# Side-chain edits in a minibinder against an AsnC/Lrp ligand-binding domain

A histidine near the end of a helix is the most distinctive residue of this site, which spans that helix, a neighboring strand and adjoining loops. The target is a bacterial protein containing the ligand-binding domain of the AsnC/Lrp transcription regulators.

Target sequence: MSNRAYILIDVLPGRTSDVVKVLHDIPKITTVDSCWEKPDIIIVVEAQNQDALTQLVLSRVHEIDGVAKTDIHLVYRLKDNTAA

Starting binder, 93 residues: HLTPEEAEAALLRGIALQYGDQAAAIVRFFRKAVADPGMSRRRKRKLVDFARVMLKRLEEYYEIAKRYGPEKEARQFERNLEEWRELIERLAQ

This is the structural model for those sequences.
Amino acid sequence: MSNRAYILIDVLPGRTSDVVKVLHDIPKITTVDSCWEKPDIIIVVEAQNQDALTQLVLSRVHEIDGVAKTDIHLVYRLKDNTAA
Amino acid sequence: HLTPEEAEAALLRGIALQYGDQAAAIVRFFRKAVADPGMSRRRKRKLVDFARVMLKRLEEYYEIAKRYGPEKEARQFERNLEEWRELIERLAQ
Repeated sequence: MSNRAYILIDVLPGRTSDVVKVLHDIPKITTVDSCWEKPDIIIVVEAQNQDALTQLVLSRVHEIDGVAKTDIHLVYRLKDNTAA
Repeated sequence: HLTPEEAEAALLRGIALQYGDQAAAIVRFFRKAVADPGMSRRRKRKLVDFARVMLKRLEEYYEIAKRYGPEKEARQFERNLEEWRELIERLAQ
């Protein structure tokens, strides 16, 4: 099962463009979308496990100059949910 | 065949297990962060803010794990949350 998550990112005023440019350089990020309302940016990340996902967000995304807050929303596959 | 109630319980169990794995991964990260003498005060503060928000969410999912998940995994989830609260306090100091 892949470890896919939506990361909701708030940035400091005026910093959206700078942060988006940095996010595009990070290989594990598959989608980068800027928004008119909060959150300022939504990204999709896919990682091989939860440790890699946590490391990517808290070490790379969180450390981007201009990022104020991140919030991780895990993706869950409903189709396979009845399996043990 | 599963009844609607059994199908819902299985769904909630799967969700709780995934969030239990997330809690464990975050605890592992925070152990390293607490042990890192070179981590800036600003980075510590950002990590503490993240962790407090996430802790509230994970406590809600722990209640689901307690009710629907395998008992062994629910106990591990609880232990991870207890350690996480301690690590947050140490990092905030």

The binder meets the site mainly through its first two helices. All structures and binding outcomes here are computed from a model of the interface, and none is measured. Each mutant is built on and compared with the reference, the best design up to that point.

## 1. Q22->I/M54->I

Binder Q22, in helix 1, rests against target L74, while M54, in helix 2, grazes target I72. On a quick pass, the pair seems to hurt predicted binding badly. The mutant cannot be placed reliably on the target, so its contacts offer no explanation. Both edits put a beta-branched side chain into a helix, which may be costly, but their effects are not separated here. The start remains the reference.

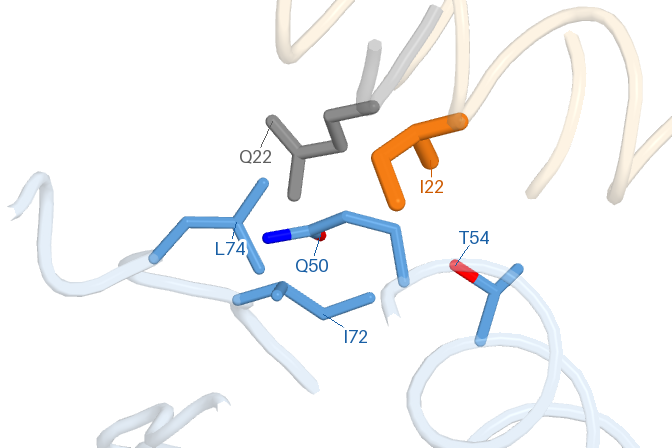
Q22->I beside target Q50, T54, I72 and L74, with the old side chain gray, the new one orange and target residues blue. In every panel, a dashed line is a polar contact in that particular model; only those that persist from model to model count as bonds in the text.

## 2. K46->R

Binder K46, in helix 2, lies against target H62 and hydrogen-bonds to the backbone of H62 and V67. The K46->R variant shows much better predicted binding and becomes the reference.

Arginine keeps those hydrogen bonds and adds one from its own backbone to H62. Elsewhere, binder F50, V53 and R57 gain contacts with target H62, K69 and H73 respectively, while binder R43 loses its bond to target S59. The broad guanidinium group probably suits the backbone carbonyls better than lysine's amine does.

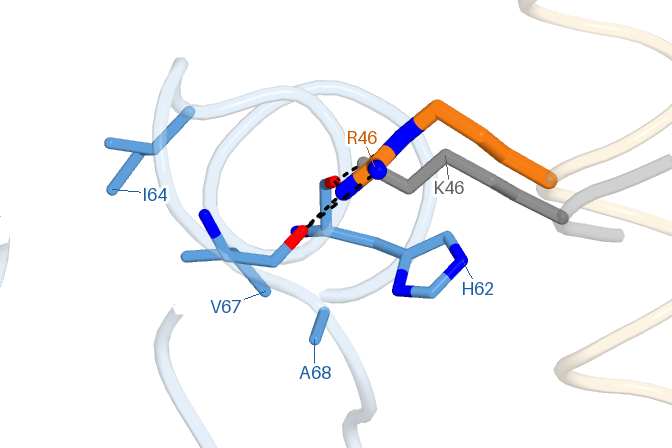
K46->R with target H62, I64, V67 and A68.

## 3. Q18->M

Binder Q18, in helix 1, touches target L74 and hydrogen-bonds to the backbone of V75. For this mutant, predicted affinity falls relative to the reference, and the edit is dropped. Methionine lies against target L74 and Y76 but cannot replace the hydrogen bond, and binder R57 stops packing against target H73. The added nonpolar contact apparently does not cover these losses.

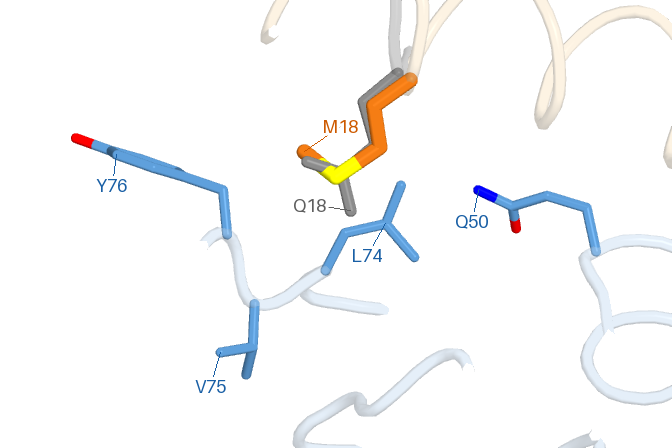
Q18->M with target Q50, L74, V75 and Y76.

## 4. F50->W

Binder F50, in helix 2, sits among target L58, H62 and I72. At first look, F50->W seems to help modelled binding, and it joins R46 in the reference.

Tryptophan keeps the same neighbors and adds hydrogen bonds to target T70, including its backbone. Binder V53 and R57 give up their contacts with target K69 and H73. The gain likely comes from the indole, which covers the nonpolar patch while offering the strand an NH that phenylalanine lacks.

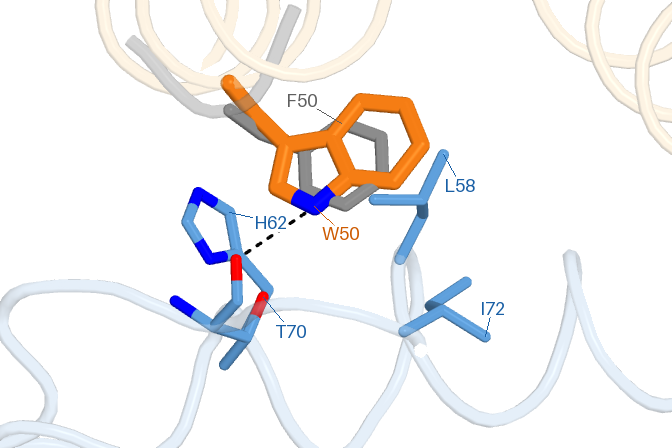
F50->W with target L58, H62, T70 and I72.

## 5. F30->M

Binder F30, in helix 1, only brushes target L58. The variant shows essentially unchanged predicted binding and is not kept. Methionine has no lasting target contact, and the bond from the backbone of binder R46 to target H62 disappears. Position 30 seems too peripheral for this exchange to matter.

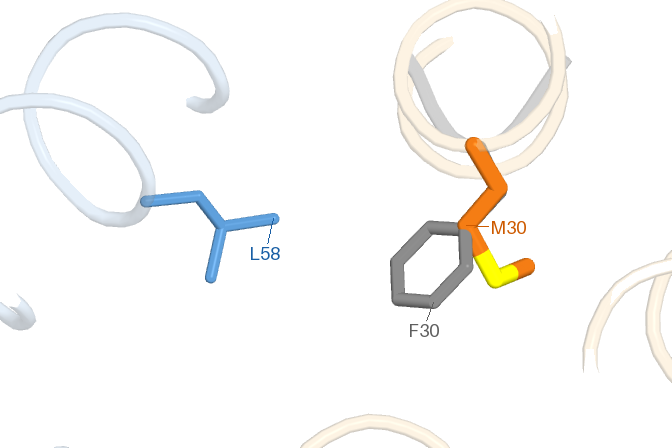
F30->M with target L58.

## 6. D21->E/R46->H

Binder D21, in helix 1, just reaches target Q50. Binder R46 packs against target H62 and hydrogen-bonds with H62 and V67. For this mutant, computed affinity falls sharply, so the reference stands.

E21 remains marginal, while H46 still touches H62 but loses the hydrogen bonds. Histidine is probably too short to reach the target backbone, although the pair alone cannot assign the loss to either edit.

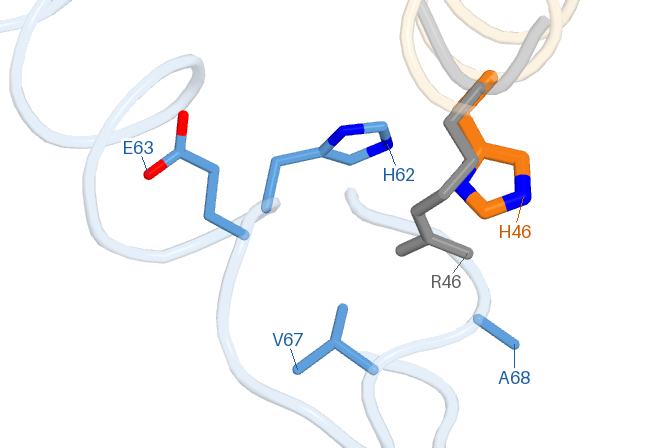
R46->H with target H62, E63, V67 and A68.

## 7. Q22->L/R57->K

Binder Q22 rests on target L74. Binder R57, in helix 2, forms a salt bridge with target D71 and a hydrogen bond to the backbone of I72. A quick assessment suggests that the pair helps predicted binding, and both edits enter the reference.

L22 and K57 keep their predecessors' contacts, while binder Q18 lets go of target L74 and V75. Leucine plausibly makes a better nonpolar partner for L74, and lysine preserves the charge facing D71. Neither edit is tested alone, so the credit belongs to the pair.

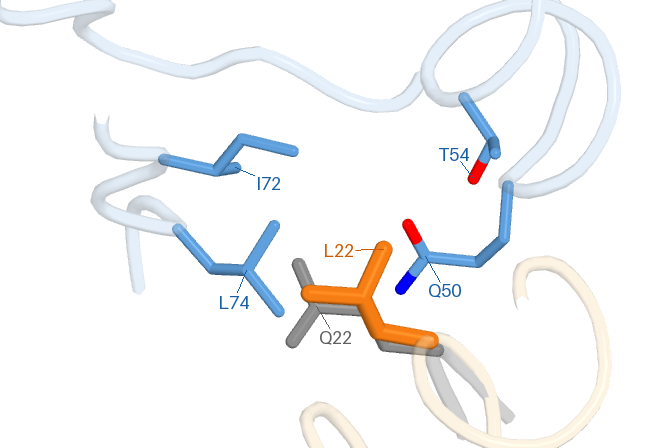
Q22->L with target Q50, T54, I72 and L74.

## 8. G14->Y/L47->F

Binder G14, in helix 1, has no consistent target contact, and L47, in helix 2, leans on target L58. This variant shows poorer modelled binding and is set aside.

Y14 reaches target Y76, F47 stays on L58, and binder I26 picks up target T54. The hydrogen bond from binder R43 to target S59, present again in the reference, is lost. The extra bulk may disturb the fit despite adding contacts.

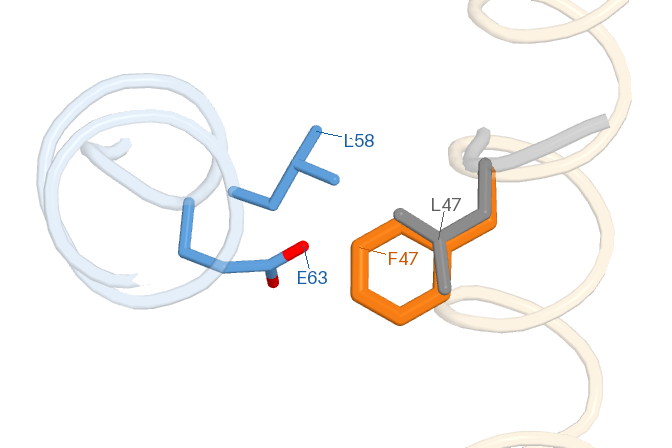
L47->F with target L58 and E63.

## 9. D21->E

Binder D21, in glancing contact with target Q50, is now edited alone. Predicted affinity stays level with the reference, which keeps D21. The longer acid still only skims Q50. This points to R46->H as the likely cause of the loss in mutant 6, though the reference has changed since then.

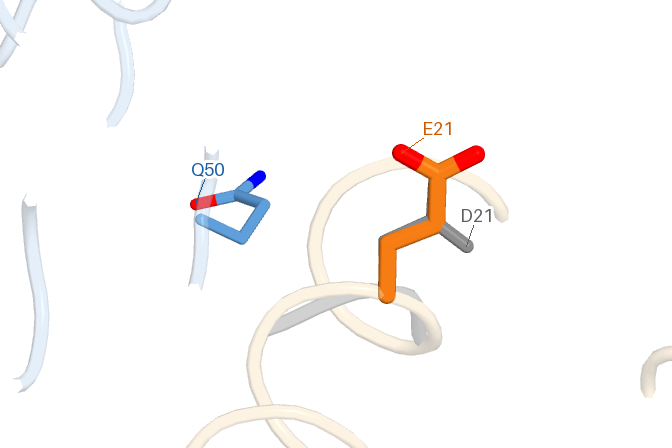
D21->E with target Q50.

## 10. I15->V

Binder I15, in helix 1, lies against Y76 in a target loop. On a quick pass, the edit seems neutral for predicted binding, and I15 stays. The shorter valine no longer holds a contact with the target, suggesting that this bit of packing contributes little.

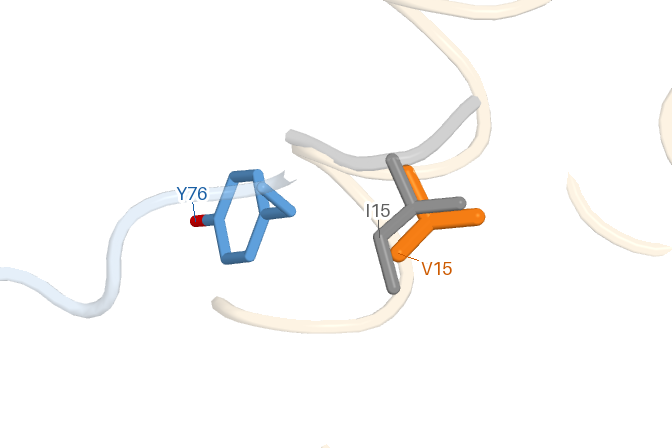
I15->V with target Y76.

## 11. L47->M

Binder L47 sits against L58 on the target helix. The L47->M variant shows about the same computed binding and is not carried forward. Methionine makes no persistent target contact. Binder F29 and W50 also cover L58, which may be why the loss is tolerated.

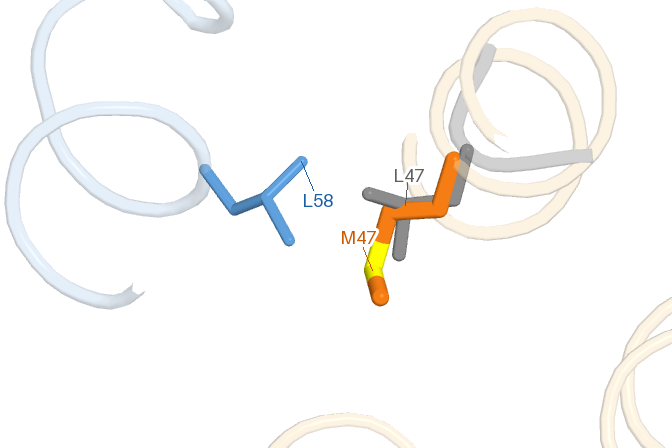
L47->M with target L58.

## 12. R28->Y/R43->K

Binder R28, in helix 1, forms a salt bridge with target D51. Binder R43, in helix 2, packs and pairs its charge with target E63, and hydrogen-bonds to S59. For this mutant, expected affinity falls far below that of the reference, and both arginines stay.

Y28 merely grazes target Q55, and K43 scarcely reaches E63. Losing the salt bridges at both ends of the target helix is the likely cause, with each edit's share unknown. Lysine keeps the positive charge at 43 without reproducing arginine's contacts.

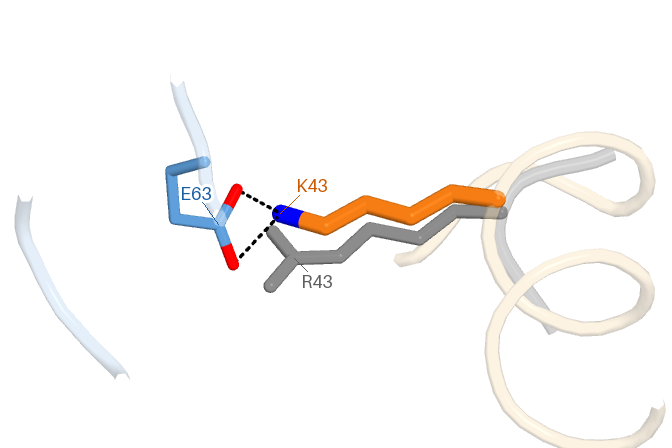
R43->K with target E63, the old binder laid onto the new pose.

## 13. G14->F

Binder G14 has no side chain and no stable contact with the target. At first look, G14->F seems to leave modelled binding unchanged, so glycine stays. The ring settles against target Y76, again suggesting that packing there is worth little. Since an aromatic residue is tolerated at 14, L47->F becomes the likelier problem in mutant 8, although tyrosine's hydroxyl is not ruled out.

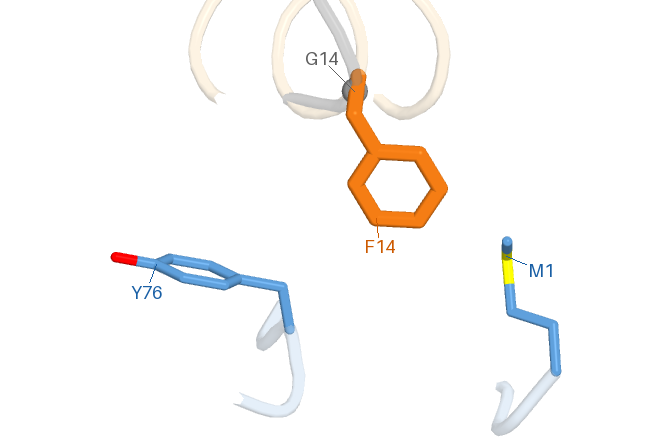
G14->F with target M1 and Y76.

## 14. A25->L/F29->L

In binder helix 1, A25 sits against target Q50 and D51, and F29 spreads over target T54, Q55 and L58. The variant shows far poorer predicted binding and is discarded.

No dependable bound arrangement emerges, so the new contacts are unknown. Leucine may be too large at 25, where the helices approach closely, or too small to replace the ring at 29, or both.

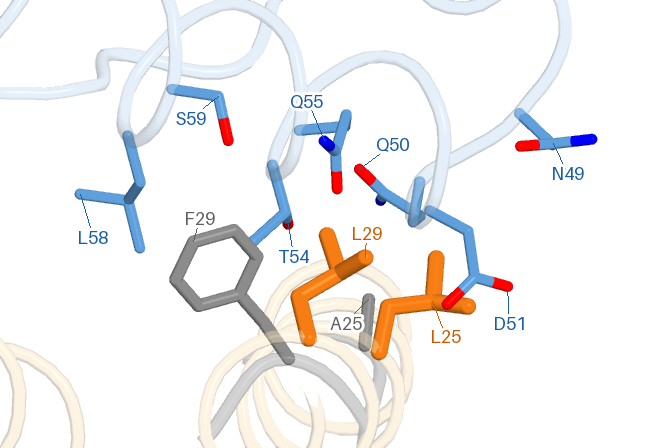
A25->L/F29->L laid onto the earlier design's pose, with target N49, Q50, D51, T54, Q55, L58 and S59.

## 15. M54->I

In the reference, binder M54 packs against I72 on the target strand. For this mutant, predicted affinity falls steeply, and methionine is retained.

Isoleucine makes no sustained target contact, and the backbone of binder Q18 loses a hydrogen bond to target Q50. A long, flexible side chain probably reaches I72 where a shorter, beta-branched one cannot. This edit could account for the loss in mutant 1, leaving the effect of Q22->I unresolved.

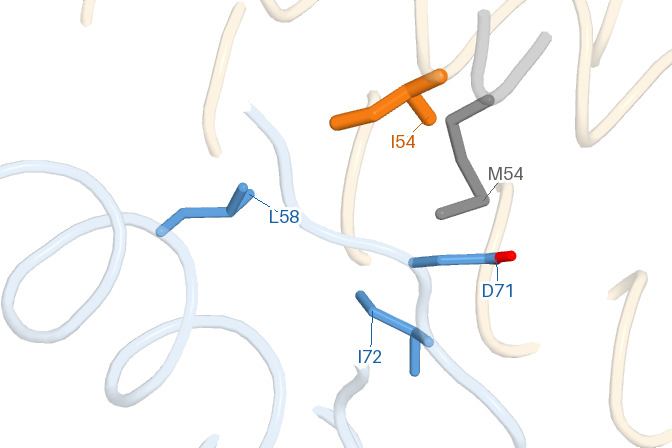
M54->I with target L58, D71 and I72.

## 16. Q18->N

Binder Q18 now meets the target through a hydrogen bond from its own backbone to Q50. A quick assessment finds Q18->N about neutral for predicted binding, and the reference stands. Asparagine keeps that bond, while binder I15 slips off target Y76. A backbone contact is presumably indifferent to the shortening, whereas mutant 3 replaces a side chain that is itself engaged.

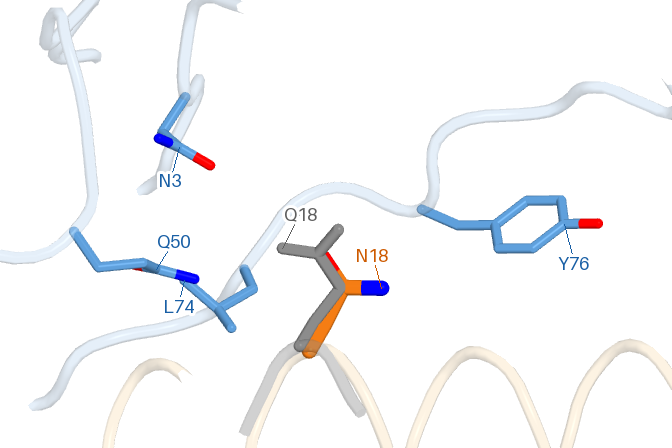
Q18->N with target N3, Q50, L74 and Y76.

## The resulting design and what the target wants

The best design overall is mutant 7, which carries Q22->L/K46->R/F50->W/R57->K. Its predicted binding is far better than that of the start, and its interface is modelled with confidence.

Final sequence: HLTPEEAEAALLRGIALQYGDLAAAIVRFFRKAVADPGMSRRRKRRLVDWARVMLKKLEEYYEIAKRYGPEKEARQFERNLEEWRELIERLAQ

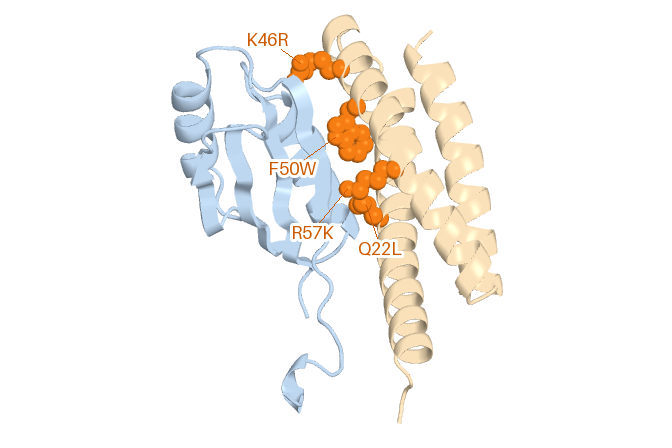
The final complex, with the target pale blue, the binder pale orange and the side chains that differ from the start as orange spheres.

In binder helix 2, the predictions favor side chains that can hydrogen-bond to the target's backbone. Arginine at 46, facing target H62 and V67, is strongly preferred to lysine, and histidine appears unsuitable. Tryptophan at 50 covers target L58 and H62 while bonding to T70. Nearby, position 54 needs the reach of methionine toward target I72, and isoleucine should be avoided there.

Lysine at binder position 57, facing target D71, and leucine at 22, facing target L74, are favored as a pair. The predictions also favor keeping binder R28 and R43 opposite target D51 and E63, and the small A25 and aromatic F29 against the target helix. Each of these preferences rests on a joint edit.

Binder positions 14, 15, 21 and 30 tolerate the single edits tried, as does 18 once it acts through its backbone. Position 47 accepts methionine, but phenylalanine is suspect. Extra packing on target Y76 brings no predicted gain, so the predictions favor protecting the backbone hydrogen bonds, salt bridges and central nonpolar fit over adding bulk at the rim.